The surface we are looking at is a short strand and its neighbouring helices on a bacterial NYN domain-containing protein. It offers exposed backbone and hydrophobic side chains, bordered by charges. Our binder is a nanobody, numbered sequentially, as is the target.

Here is the target: MRSSTGGAGVARLPLAHELKIRQERVAVLVDLSNLLSMANEKMKFLSVVGLVNMLVAQGGNARQRVAGLVADGVSPYDRKRELLFESIRRNGLDVVIRPGKIRDGRADCNADLLLAMEAWKIADNILPDTVIIVSGDKDLEPTVKMLQARGIRVEVASSRSFLSRKLAESADVVHILDGYIEQRPLNRRFLGEAWACHPGHHPASSPSRGNS

And here is the starting nanobody: QVQLQESGGGTVQPGGSLKLSCSAAPEISSRLRTYGWFRQAPGQEREFVAGILLKGLTTYYADSVKGRFTISRDNAMNAVYLQMNSVKAEDTAVYYCAAVSFQLPDFPEEDFDYWGQGTQVTVSS

Folding the sequences together gives this model.
Amino acid sequence: MRSSTGGAGVARLPLAHELKIRQERVAVLVDLSNLLSMANEKMKFLSVVGLVNMLVAQGGNARQRVAGLVADGVSPYDRKRELLFESIRRNGLDVVIRPGKIRDGRADCNADLLLAMEAWKIADNILPDTVIIVSGDKDLEPTVKMLQARGIRVEVASSRSFLSRKLAESADVVHILDGYIEQRPLNRRFLGEAWACHPGHHPASSPSRGNS
Amino acid sequence: QVQLQESGGGTVQPGGSLKLSCSAAPEISSRLRTYGWFRQAPGQEREFVAGILLKGLTTYYADSVKGRFTISRDNAMNAVYLQMNSVKAEDTAVYYCAAVSFQLPDFPEEDFDYWGQGTQVTVSS
């Protein structure tokens, strides 16, 4: 049982409204390459920190981010990705990288095992009320089920085209990101180029084709 | 075939009550997680009326109907209802039931996969 009876140094019974203001404790887990692929599909610039803040602010209850983690399945090979990681870290989110490589000209972006391991650590050590998973990948459905078995509410955030049916059906809440992404500025650095993660991550998990 | 079917529409006097029903075809009903009621008056865009998330039975209402309309779920009948009380002339519209297979708390019309054909509600003296 969590207790957040924060109070002054003088012992008194909390007022009823003080008990109502206990914040929902939220952890956010981001599959970075999956998220960036959603933005790239629409040619938009997406602030990872901005998205995390928006998702934590949603809902009618006061929410507190008690953990935030961004996972990436590819080691950075250029200065821009390294600068992104540093920006994310400066804003209080952890960055965890799975060592990876470029194969046949394509990045290996699968971070599913890494996200599952980090979800277990969060469930054991932080004990959040809610975990928000930012990914549409069907291979995260077992991670959702594991968290729910621990009594944790699980929310999933994805664009509609990247959201697998199995993942969506398993979640306690689904946030469709299409409207949010459409309001983001055009990302001119992708004009004339296509950048994609490993095929196992990229659109193959899109619900628009079914979820197999 | 029809996957969602509305019923219960008709003519009602101002201040009266009417109960709309929405049933899902058996082949989809077990997968549905969110239902919404939308309405469209002549010459106007379709607007959200009320919604329910089946996990937790959480309900949501447009400001224009809050306190007058109630959405509810009957698991035994696999039906969702819209109880309309204290109806007003501006409630005259075609009412549509919509559903989707996940918990969708914002009820954006474009994210619903299943739609009924609509049922007319007319509030007249």

Every structure and outcome is computed, with binding judged from modelled complexes rather than measured.

At the start, CDR3 makes most of the contacts. Its Phe102 rests against the target's Arg160, Ala168, Val174 and Ile176, its Gln103 pairs backbone to backbone with Val174, and its Asp111 and Asp113 form salt bridges with Arg160.

## Round 1

With P105G+E109A, predicted binding is much stronger. The binder's Pro105 leaned on target Val173, whereas glycine makes a backbone hydrogen bond with Val174, plausibly because it has the amide hydrogen proline lacks. Position 109 has no steady contact either way, and Gln103 loses its bond to the target's Asp172 backbone. Both mutations enter the current lead.

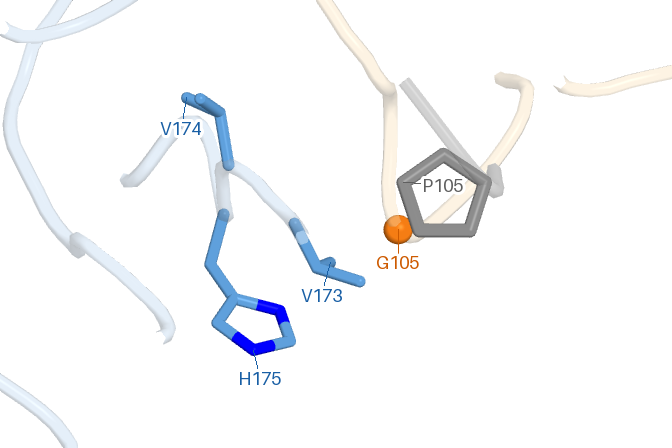
P105G beside target Val173, Val174 and His175, with the old side chain gray, the new orange and the target blue. Throughout, dashed lines are the polar contacts of just the one model drawn; the description keeps to bonds found in a majority of the models.

## Round 2

Q103N+L104T+D106N+D111T raises predicted affinity. Asn103, Thr104 and Asn106 gain hydrogen bonds to the target backbone at Asp172, Val174 and Ile176 respectively, and Asn106 also lies against His175 and Ile176. Thr111 keeps aspartate's contacts with Arg160 and Ile176. Elsewhere, the binder's Ser101 bonds to Glu169 and its Pro108 reaches Ile176. Small polar side chains seem to suit this strand, though the credit is shared. We keep all four.

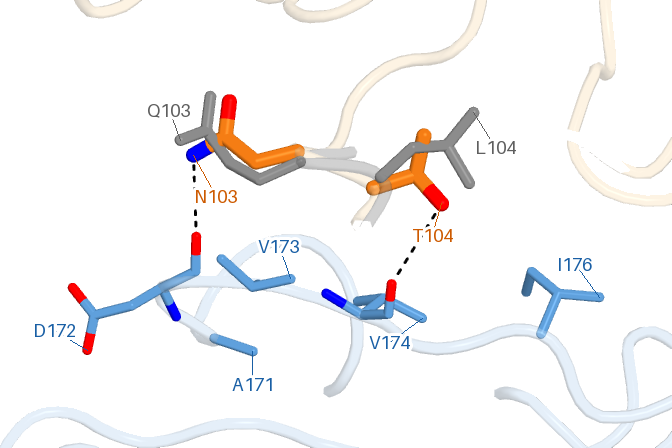
Q103N and L104T with target Ala171, Asp172, Val173, Val174 and Ile176.

## Round 3

S101T+T111Y makes a much poorer predicted binder. Thr101 engages target Glu169 as serine did, and Tyr111 spreads onto Arg160 and Asp178. But the binder's Gly105 loses its backbone bond, Phe102 leaves Leu163 and Asn106 leaves His175. Perhaps the added bulk shifts the loop.

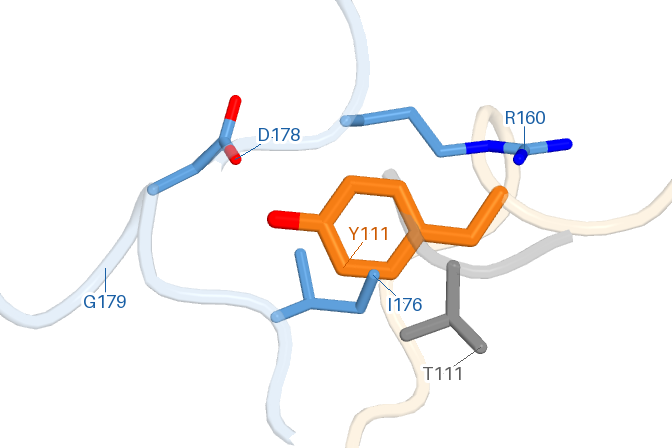
T111Y with target Arg160, Ile176, Asp178 and Gly179.

## Round 4

For S101T+T104L+E110S+T111Y, predicted affinity is far lower. New hydrogen bonds appear, from Thr101 to target Arg165 and from Tyr111 to Asp178. However, Leu104 trades threonine's bond to Val174 for contact with Ile176, Ser110 only grazes Arg160, and Phe102 moves from Arg160 toward Glu169. New bonds do not guarantee a better interface.

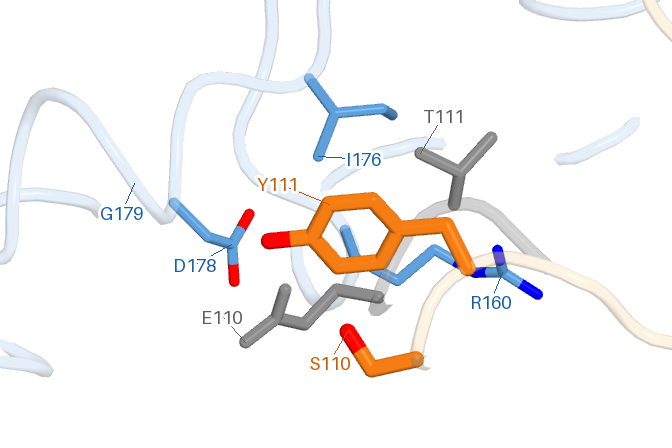
T111Y and E110S with target Arg160, Ile176, Asp178 and Gly179.

## Round 5

T104L+E110S leaves predicted binding about the same. Leu104 gives up the bond to target Val174, and the binder's Phe102 and Thr111 lose contacts too. Serine removes Glu110's negative charge from beside target Asp178, which may compensate. The current lead stays, and the comparison implicates S101T, T111Y or both in round 4's decline.

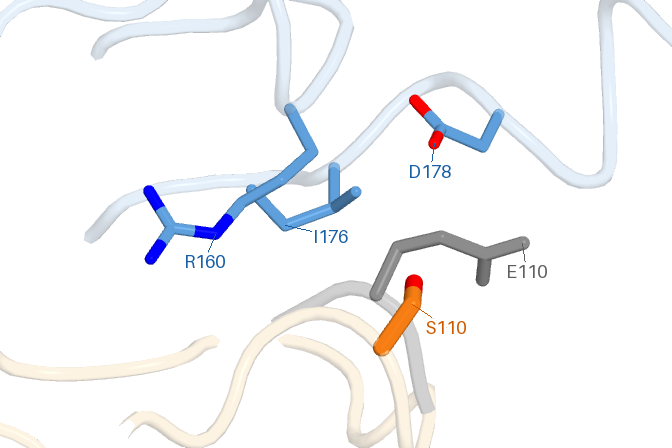
E110S with target Arg160, Ile176 and Asp178.

## Round 6

With F102M+N103H+T104Y+D113Y, predicted binding is far weaker. The complex cannot be modelled reliably, so we have no new contacts to read. These mutations replace the central aromatic ring, the side chains bonding to the target strand at Asp172 and Val174, and a salt-bridge partner of Arg160. Any of these could matter.

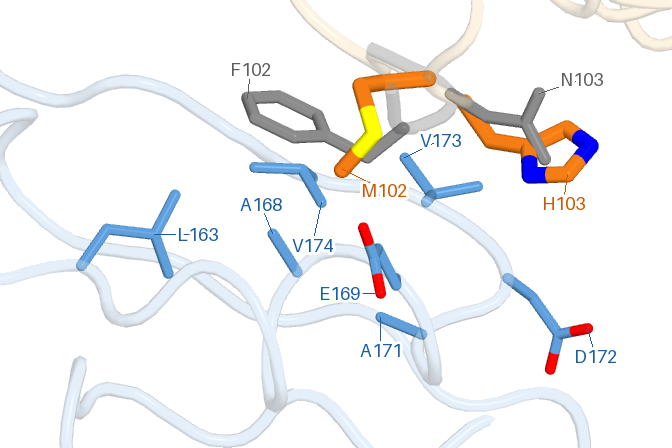
F102M and N103H with target Leu163, Ala168, Glu169 and Ala171 through Val174.

## Round 7

G105P+F112Y lowers predicted affinity sharply. Restoring proline removes the backbone bond to target Val174, and the binder's Pro108 comes off Ile176. Position 112 only brushes Arg160 with either ring. Together with round 1, this makes proline the likelier cause.

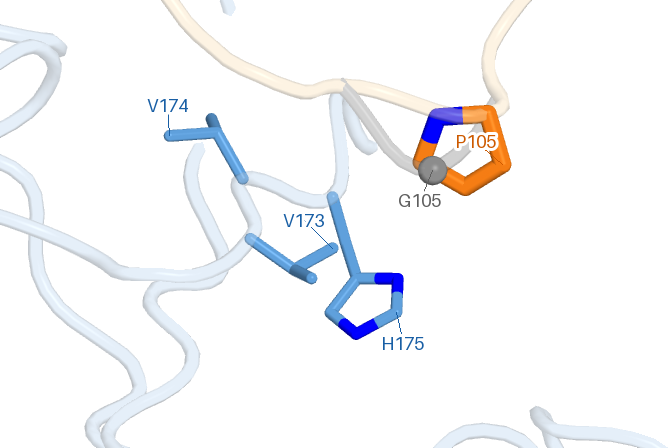
G105P with target Val173, Val174 and His175.

## Round 8

The N103P+T104L+E110S+T111Y variant is a far poorer predicted binder. Pro103 keeps the backbone pairing with target Val174 and lies along the strand, but lacks asparagine's bond to Asp172. Leu104 and Ser110 make little contact, Tyr111 holds threonine's contacts, and Ser101 loses Glu169. Given round 5, suspicion falls on N103P, T111Y or both.

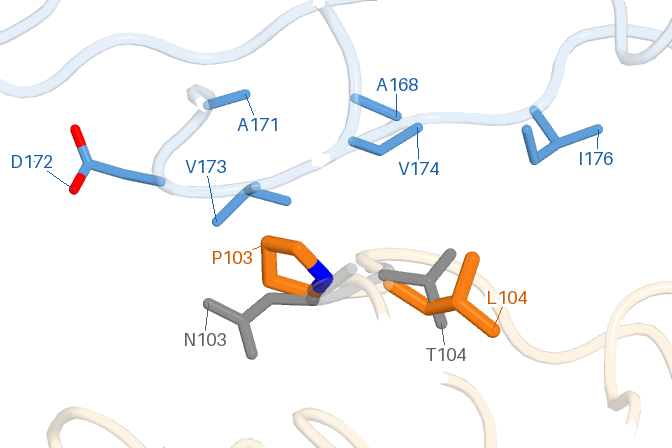
N103P and T104L with target Ala168, Ala171 through Val174, and Ile176.

## Round 9

After F102V+F112L, predicted binding is much weaker, and no trustworthy arrangement of the complex emerges. Valine is probably too short to span phenylalanine's patch, which includes target Leu163, Ala168, Val174 and Ile176. Phe112 hardly meets the target, but it could support the loop, so we cannot separate the two.

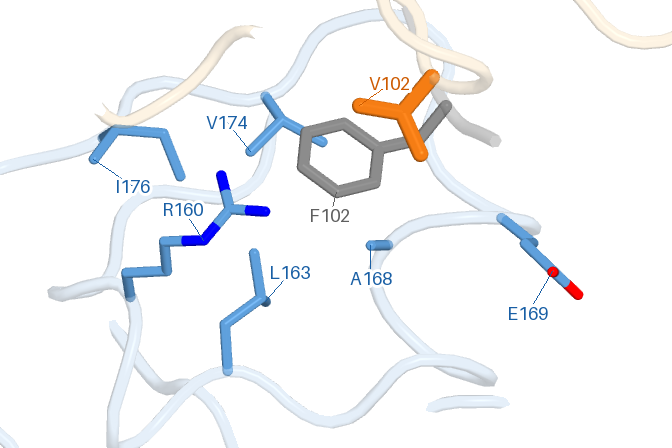
F102V with target Arg160, Leu163, Ala168, Glu169, Val174 and Ile176.

## Round 10

F102W+G105Q gives lower predicted affinity. The larger ring reaches target Arg165 and Glu169 but leaves Ile176. Gln105 rests on Val173 without glycine's bond to Val174, and the binder's Thr111 loses its bond to Arg160. Glutamine has an amide hydrogen, so glycine's small size or flexibility may matter as well.

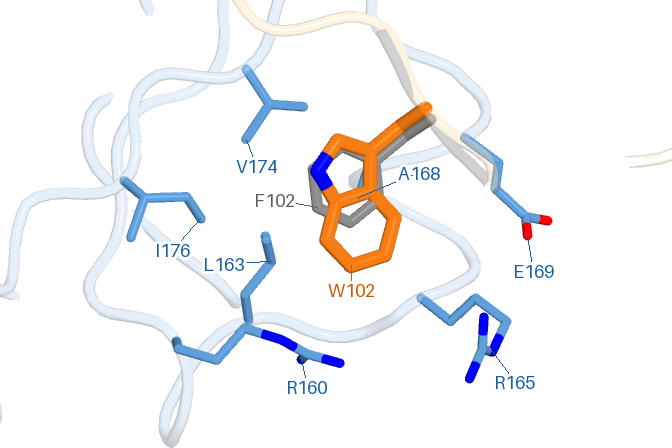
F102W with target Arg160, Leu163, Arg165, Ala168, Glu169, Val174 and Ile176.

## Round 11

Predicted binding with T104I+T111Y is far weaker. Isoleucine lacks the hydroxyl that bonded to target Val174, and Tyr111 touches Arg160 and Ile176 without the backbone bond to Arg160. The binder's Phe102 slips off Arg160, Leu163 and Ile176 toward Glu169, suggesting that the loop sits less well.

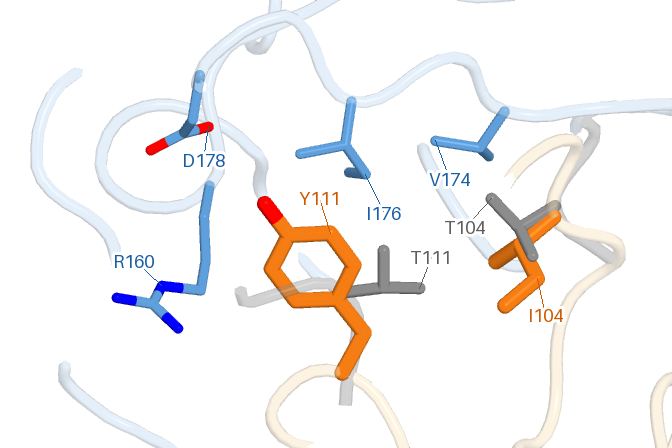
T111Y and T104I with target Arg160, Val174, Ile176 and Asp178.

## Round 12

N106Y+F112D yields a much poorer predicted binder, and the nanobody docks differently. Asn106's hold on target His175 and Ile176 is gone, with tyrosine merely skimming the target's own Gly105. Asp112 finds no steady partner. Either losing the strand bond or charging a hydrophobic position could be responsible.

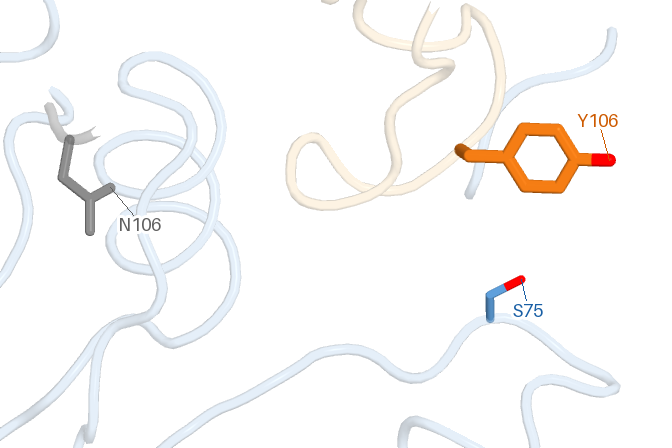
N106Y near target Ser75, with the old binder laid onto the new pose.

## Round 13

With P108V+T111K, predicted affinity falls steeply, and the binder's placement is too uncertain to interpret. Both original residues touched target Ile176. Valine gives up proline's rigidity, and lysine could bring a positive charge near Arg160, but these are only possibilities.

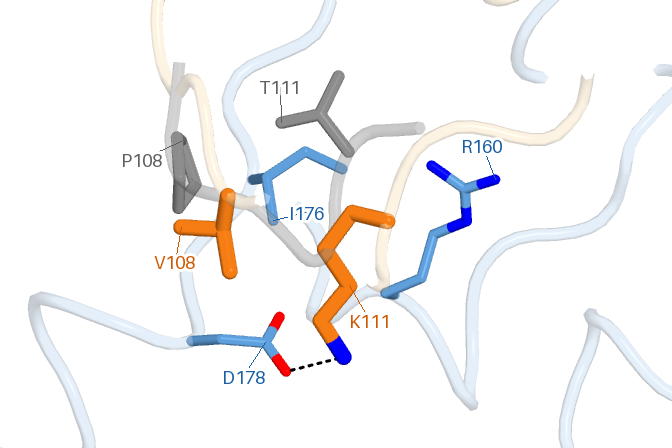
T111K and P108V with target Arg160, Ile176 and Asp178.

## Round 14

L53W+E110S makes predicted binding stronger. In CDR2, Leu53 had no steady contact, while tryptophan reaches the target's hydrophobic Val173. Ser110 stays against Arg160 and hydrogen-bonds to Asp178, where glutamate placed a like charge. Serine did not make that bond in earlier rounds, so its value may depend on context. Both mutations join the current lead.

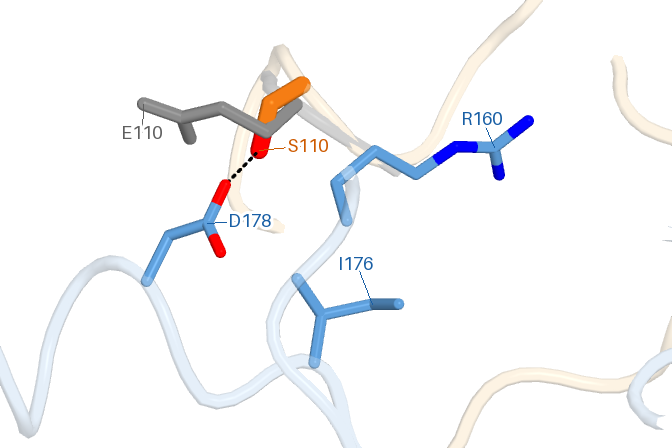
E110S with target Arg160, Ile176 and Asp178.

## Round 15

For K55R+T111Y, predicted binding is much weaker. Neither residue at 55 makes steady contact. Tyr111 adds a bond to the target's Ile176 backbone, but the binder's Ser101 and Thr104 lose their hydrogen bonds and Phe102 leaves Leu163. Tyrosine again accompanies losses elsewhere in the loop, although it is never tested alone.

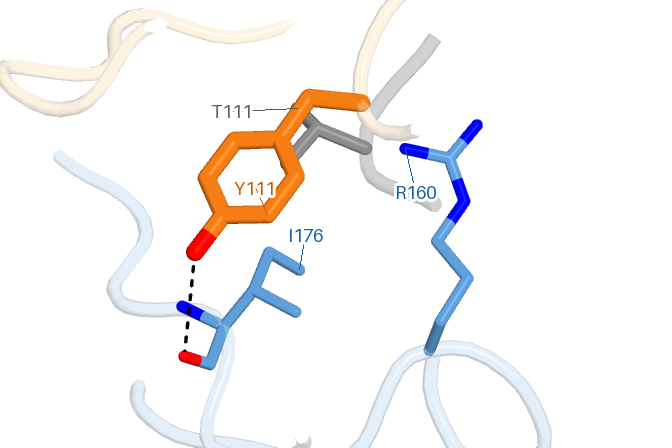
T111Y with target Arg160 and Ile176.

## What this target wants

The best design comes from round 14 and carries L53W+Q103N+L104T+P105G+D106N+E109A+E110S+D111T. Its modelled interface is confident, and its predicted affinity is far higher than at the start.

Here is its sequence: QVQLQESGGGTVQPGGSLKLSCSAAPEISSRLRTYGWFRQAPGQEREFVAGIWLKGLTTYYADSVKGRFTISRDNAMNAVYLQMNSVKAEDTAVYYCAAVSFNTGNFPASTFDYWGQGTQVTVSS

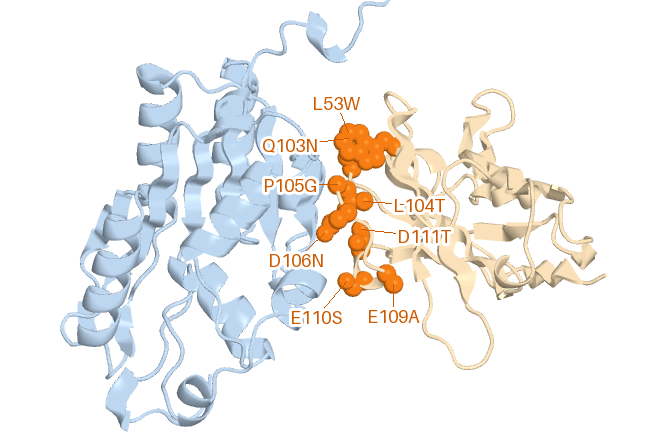
The final complex, with the target pale blue, the binder pale orange and side chains that differ from the start as orange spheres.

The predictions favor a CDR3 that hydrogen-bonds along the target backbone from Asp172 to Ile176, using asparagine at 103 and 106, glycine at 105 and threonine at 104, though 104 may tolerate leucine. They favor phenylalanine at 102 on the hydrophobic patch, with Pro108 against Ile176 and Trp53 against Val173. At the charged rim, they favor small hydroxyl residues, with Ser101 for Glu169, Ser110 for Asp178 and Thr111 beside Arg160, while Asp113 supplies the salt bridge to Arg160.

They argue against tyrosine or lysine at 111, proline or glutamine at 105, replacing Phe102, and possibly an acid facing Asp178. Because mutations came in groups, each preference is an inference, but the modelled complexes repeatedly favor preserving the loop's fit along the strand over adding bulk to it.